Mutating a minibinder against a Chloroflexota N-acetyltransferase

The binder covers two adjoining surfaces of this N-acetyltransferase from Chloroflexota. One is a helix that runs from a cluster of glutamates to a pair of tyrosines. The other is a patch of strands and loops, where glycines leave the backbone accessible.

Target sequence: MLRLQTDRLDLVAGSEQAAQAAKGGIRQLESIIGVKVAQPWFEEEGSALMTYYAYLITANPNMIGYGLWLIIERADKTMIGTAGFKGLPDDNGMIEIGYGIDAHYRRQGYTFEAARALIDWAFTQPGVRVVTAECLTNNLGSIRVLEKLGMERTGIVGSYIKWRLPKPEAAAT

Starting binder, 67 residues: DDDRLGGWEDRRRRRAKQRLLRVAKELDELRRRAERNRDDDFDREDFEREIAARLEIMEQNARLFWN

Predicted structure:
């Protein structure tokens, strides 16, 4: 039941039940999560990604919150994609964020809105000091989101730009 | 606007999806096989290595769908 709210989104940590339902198809996933699922996103990305998550979370149930989160747009009552983390923070306090949403919902600020909320949540978690990201050098949409989040480029490795955002010192309580 | 670049990216993601789903079926078969053979012939260490190897393949292909 780990859930965050933003102005337009509900962000729900992916449960094992939701991930297993996605393996059974879009209708099973919709039944379990109680909202529609953007079909083009599910067919192109979501079914494969959530199938992987099902096997991951079964093997590592302690990763709830540190894996895949569902992005639900409240007004449309629709899951429009996923965001989240590629595992627990490492020994240096680094955790990597990822995201992807349905093409129909892009360029409306949803990815930034989701990523902002998840980064803020991550910085409240034990052992998280730095959020990292990577994106393909030709992914202009992701580049704009990561720049707007205030992340700094740390280099290029292969086809990927690498990014980091240290925890704000003044915001700590 | 570059159809050649976009087509290559689409083919990469399509292959990653297919490979991920194929490996998922292999995992299901491994688990069903383990359930059928959990007596004397079962090598738990080998089974766990086979599972871990396939999870790693799935992870590598799943990374193509985020960012």
């Amino acid at each position: 039941m780990l859930r965050l709210q933003t102005d337009r989104l509900d962000l729900v940590a992916g449960s094992e039940q939701a991930a297993q339902a996605a393996k059974g198809g879009i209708r099973q996933l919709e039944s379990i999560i109680g909202v529609k699922v953007a079909q083009p996103w599910f067919e192109e990305e979501g079914s494969a990604l959530m199938t992987y998550y099902a096997y991951l979370i079964t093997a590592n149930p302690n990763m709830i919150g540190y894996g895949l989160w569902l992005i639900i747009e409240r007004a449309d009552k629709t899951m429009i994609g996923t965001a989240g983390f590629k595992g627990l923070p490492d020994d240096n306090g680094m955790i990597e964020i990822g995201y992807g949403i349905d093409a129909h919902y892009r360029r409306q600020g949803y990815t930034f809105e989701a990523a902002r909320a998840l980064i803020d949540w991550a910085f409240t978690q034990p052992g998280v000091r730095v959020v990292t990201a990577e994106c393909l050098t030709n992914n202009l949409g992701s580049i704009r989101v990561l720049e707007k989040l205030g992340m700094e480029r740390t280099g290029i490795v292969g086809s990927y730009i690498k990014w980091r955002l240290p925890k704000p010192e003044a915001a700590a309580t | 606007d570059d159809d050649r670049l976009g087509g290559w990216e689409d083919r990469r993601r399509r292959r990653a999806k297919q490979r991920l789903l194929r490996v998922a079926k292999e995992l299901d078969e491994l688990r069903r096989r383990a359930e059928r053979n959990r007596d004397d012939d079962f090598d738990r260490e080998d089974f766990e290595r086979e599972i871990a190897a396939r999870l790693e393949i799935m992870e590598q292909n799943a990374r193509l769908f985020w960012n």

The binder's two helices lie against target A48, T51, Y52 and Y55, while its tail, W66 and N67, reaches the strands. All structures and outcomes here are computed, and none has been confirmed by experiment. Each round mutates the working design, meaning the best so far, and is judged against it.

1. Modeling suggests that with W66T/N67F the binder loses much of its affinity. Binder W66 had rested among target L49, L68, K86 and their neighbours, while binder N67 hydrogen-bonded to target Y99, E134 and N139. The variant cannot be placed reliably. Shrinking one side chain and making the other bulky and nonpolar may unseat the tail.

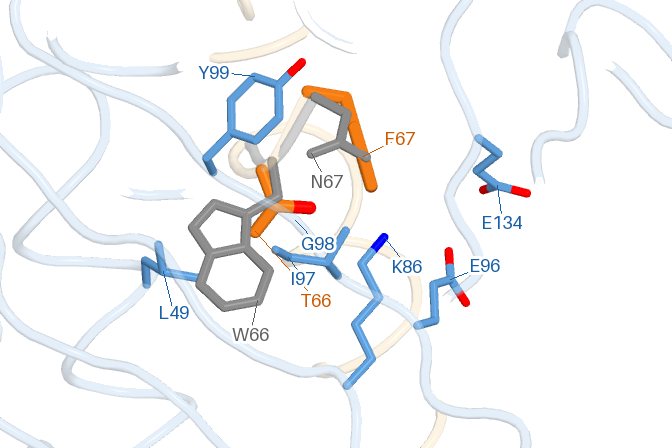
Binder W66T/N67F, with old side chains in gray, new ones in orange, and target residues including L49, K86 and Y99 in blue. In every panel, a dashed line is a polar contact in that particular model; the text counts only contacts that most of the models share.

2. The L20F/N67H variant is predicted to lose a great deal of affinity. Binder L20, on the first helix, had fitted against target A48, T51 and Y52. A ring could crowd either that spot or the tail's site beside target Y99, but there is no trustworthy pose to tell which.

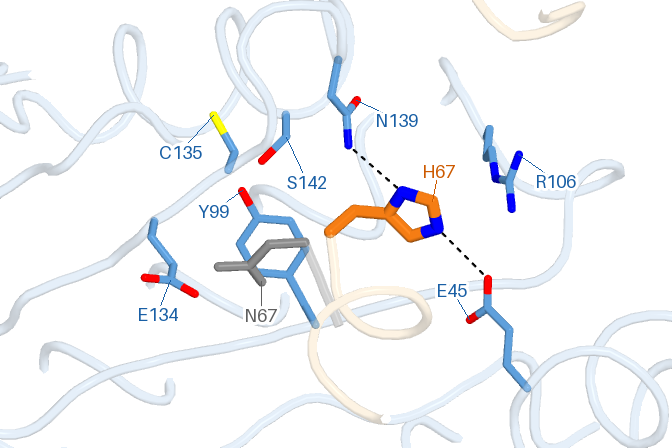
Binder N67H with target Y99, E134, C135 and N139.

3. D28L/R31Y: predicted binding deteriorates sharply. Binder D28 had hydrogen-bonded to target Y55, which binder R31 only grazed. Leucine cannot make that side-chain bond, a possible cause, although the variant's placement is uncertain and the new tyrosine may contribute.

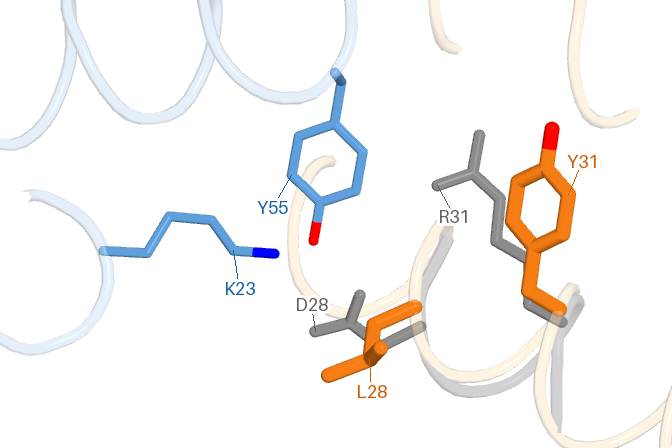
Binder D28L/R31Y, laid onto the earlier design's pose, with target K23 and Y55.

4. After K17R/N67K, the modeled interface is plausibly less stable. Binder R17 reproduces the lysine's contacts with target E43 and A48. Binder K67, however, keeps only the backbone bond to target Y99, losing the asparagine's packing and other hydrogen bonds, and binder W66 also slips off that tyrosine. The tail is therefore the likelier culprit, and the starting design stays.

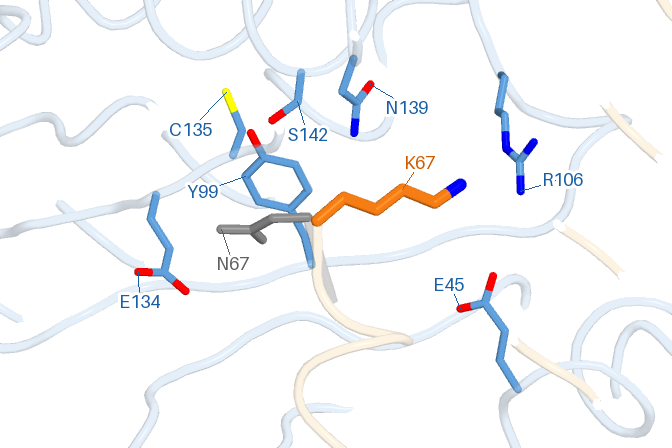
Binder N67K with target Y99, E134 and N139.

5. Modeling suggests that with L27I/W66M the binder gains affinity, and both mutations are kept. Binder I27 touches target Y55 as leucine did. Binder M66 retains only target L49 and K86 from the tryptophan's broad footprint and gives up a hydrogen bond to target T82. A flexible methionine may fit with less strain, but the contacts do not explain the gain, and neither mutation is tested alone.

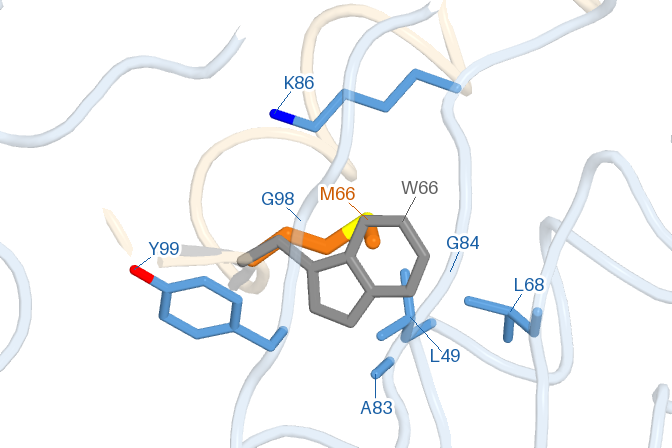
Binder W66M with target L49, L68, K86 and G98.

6. The L21F/N67T variant gains predicted affinity and becomes the working design. Binder F21 spans target A48 and T51, where leucine reached only T51. Binder T67 sheds several of the asparagine's hydrogen bonds but keeps the backbone pairing with target Y99 and now touches target C135. Binder K17 also shifts toward target E44. Wider coverage of the helix, a compact final residue, or both could be responsible.

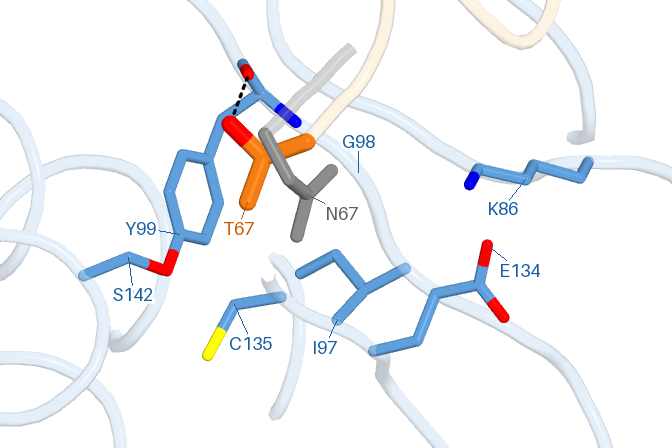
Binder N67T with target G98, Y99, E134 and C135.

7. F21Y/F65D: computed binding falls far below that of the working design. Binder F65, at the end of the second helix, had covered target E45, A48 and L49. Aspartate would remove that cover and bring a negative charge near the glutamates, while binder Y21 adds a hydroxyl near target A48 and T51. The charge seems the greater hazard, but no dependable pose emerges.

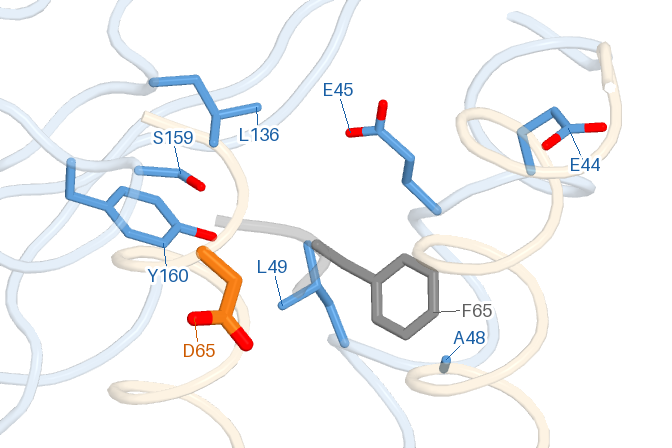
Binder F65D, laid onto the earlier design's pose, with target E44, E45, A48 and L49.

8. After M58V/M66F, the interface is expected to be much less stable. Binder M58 had lain across target T51, Y52 and Y55, and binder M66 against target L49 and K86. The variant finds no convincing placement. Valine may be too short to reach the tyrosines. Bulk alone is a poor explanation at position 66, which earlier accommodated tryptophan.

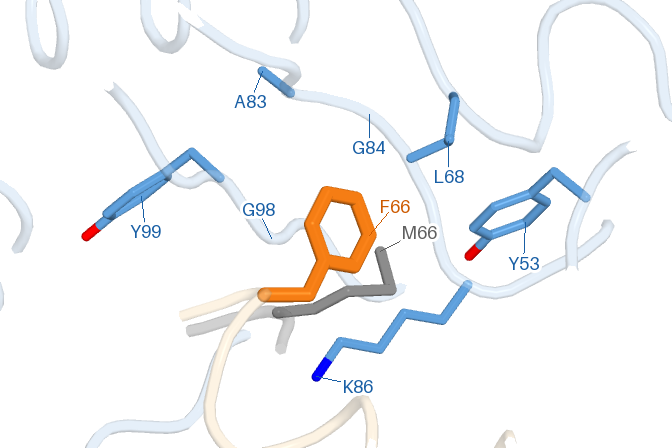
Binder M66F with target L68, G84, K86 and Y99.

9. Modeling suggests that with D3E/F65L the binder loses affinity. Binder position 3 makes no lasting contact in either form. Binder L65 merely brushes target E45, A48 and L49, so leucine apparently lacks the ring's reach. Binder T67 also leaves target C135, and a new salt bridge from binder R13 to target E44 does not make up the difference.

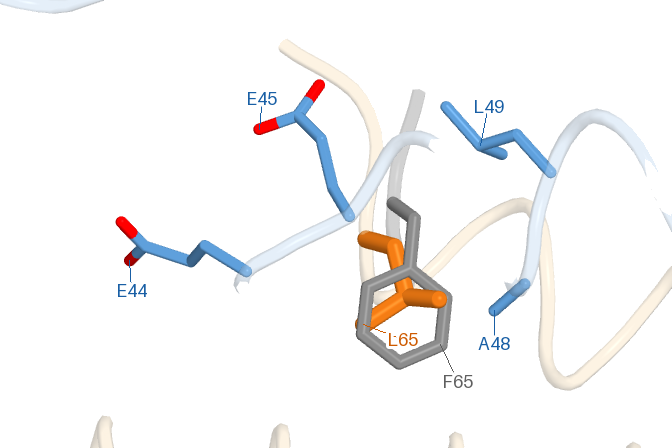
Binder F65L with target E44, E45, A48 and L49.

10. The M58A/E59Q variant suffers a large loss of predicted affinity. Both original residues, on the binder's second helix, had leaned on target Y52. Glutamine preserves glutamate's shape, whereas alanine removes most of the methionine. That points tentatively to lost packing at position 58, as in round 8, though the variant's pose is unresolved.

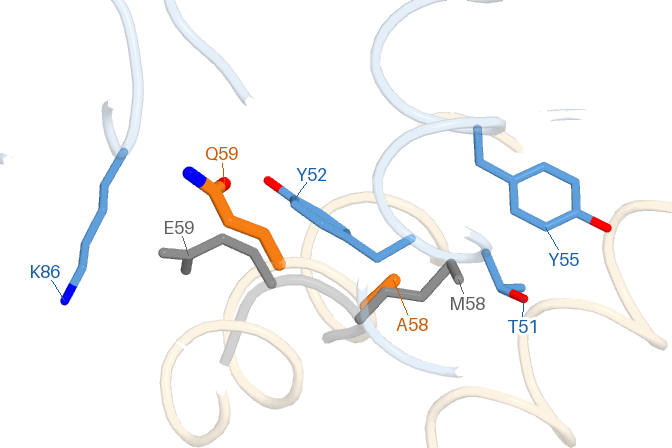
Binder M58A/E59Q with target T51, Y52, Y55 and K86.

11. R13K/D28E: predicted binding deteriorates. Binder K13 forms a salt bridge with target E45, which the arginine hardly reached. Binder E28 keeps the hydrogen bond and packing with target Y55 and adds a salt bridge to target K23. These contacts do not account for the loss. In general, exposed ion pairs may add little because water competes for both charges.

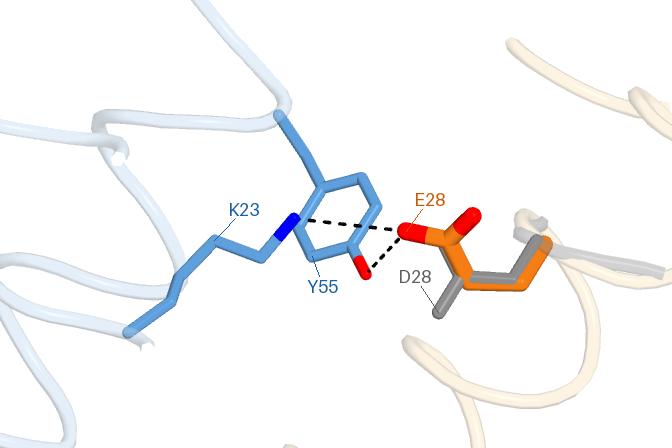
Binder D28E with target K23 and Y55.

12. After A24Y/R63K, the modeled interface is plausibly far less stable. Binder A24 had sat directly against target Y55, where a tyrosine may find no room. Binder R63 had paired with target E96, close to the positive target K86, and lysine could upset that balance. Without a reliable pose, both explanations stay open.

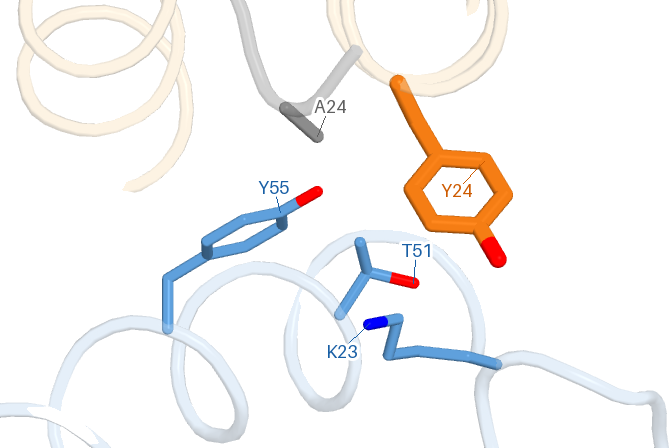
Binder A24Y with target K23, T51 and Y55.

13. Modeling suggests that with L20I/L55I the binder gains affinity, and the pair is carried forward. Binder I20 keeps target A48 but releases T51, while binder I55 extends from target Y55 to L56. Elsewhere, binder F21 picks up target S47 and the backbone of binder M66 bonds to target K86, though some other packing is lost. Isoleucine branches closer to the backbone than leucine, so the gain may reflect a subtle reseating of both helices.

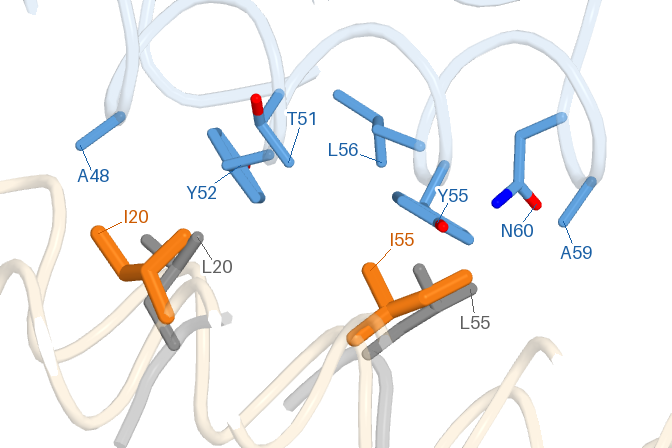
Binder L20I/L55I with target A48, T51, Y55 and L56.

14. The L5I/E9H variant keeps about the same predicted affinity and is not adopted. Binder position 5 has no stable partner before or after, and binder H9 loses only a glancing contact with target L136. The beginning of the first helix appears to contribute little.

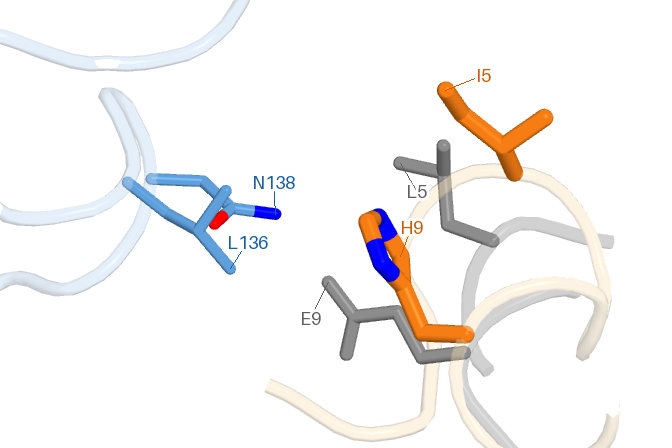
Binder L5I/E9H with target L136 and N138.

15. E9L/D28Y: modeled binding deteriorates greatly. Neither new residue holds a contact with the target. Binder E9 had little to lose, but binder D28 had both hydrogen-bonded to and packed against target Y55. Since position 9 tolerated a change in round 14, the loss of the aspartate is the more probable cause.

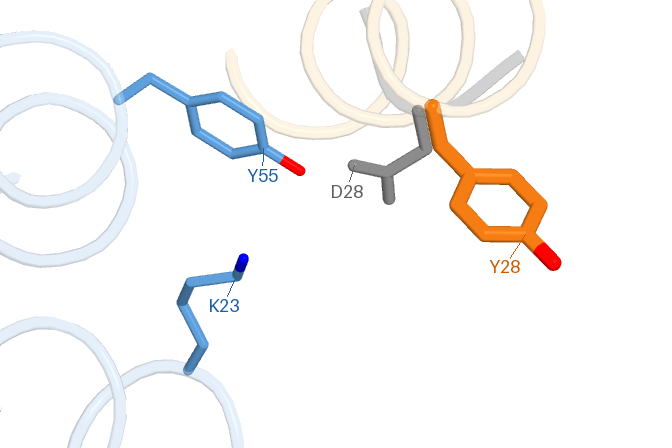
Binder D28Y with target K23 and Y55.

16. After R13K/K17A, the computed interface is plausibly as stable as before, and the working design stands. Binder K13 preserves the salt bridge that R13 now makes with target E45. Binder A17 loses the lysine's hydrogen bonds to the backbone of target E43 and E44 and scarcely reaches A48, so those contacts seem dispensable. This also hints that D28E caused the loss in round 11, although the backgrounds differ.

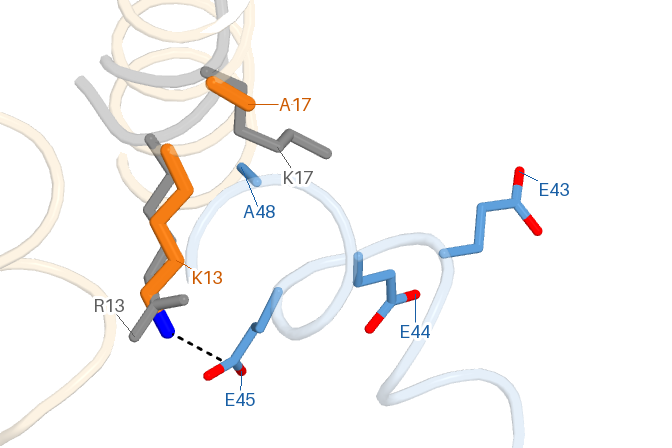
Binder R13K/K17A with target E43, E44, E45 and A48.

The best design comes from round 13 and carries L20I/L21F/L27I/L55I/W66M/N67T. It is predicted to bind far better than the start, and its interface is modeled with confidence.

Final binder: DDDRLGGWEDRRRRRAKQRIFRVAKEIDELRRRAERNRDDDFDREDFEREIAARIEIMEQNARLFMT

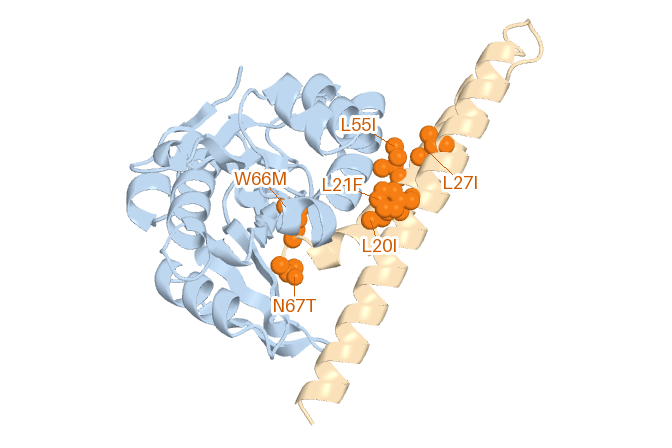
The whole final complex, with the target pale blue, the binder pale orange, and side chains that differ from the start as orange spheres.

Along the target helix, the predictions favor close, mostly nonpolar packing. Binder A24, I27, I55 and M58 surround target Y55, binder M58, E59 and A62 meet target Y52, and binder I20 and F21 cover target A48. Position 58 appears to need a long side chain, 24 a small one, and 65 an aromatic ring. At 28, aspartate hydrogen-bonded to target Y55 is preferred, since every variant replacing it fares worse.

At the strands, the predictions favor methionine at binder position 66, against target L49 and K86, and a compact polar residue such as threonine at 67, its backbone paired with target Y99. They argue against long or ring-bearing residues at 67, bulk at 24, shortening 58, and leucine or a negative charge at 65. Extra salt bridges to the target's glutamate cluster bring no evident benefit. Because mutations always come in pairs, each of these single-position preferences remains an inference.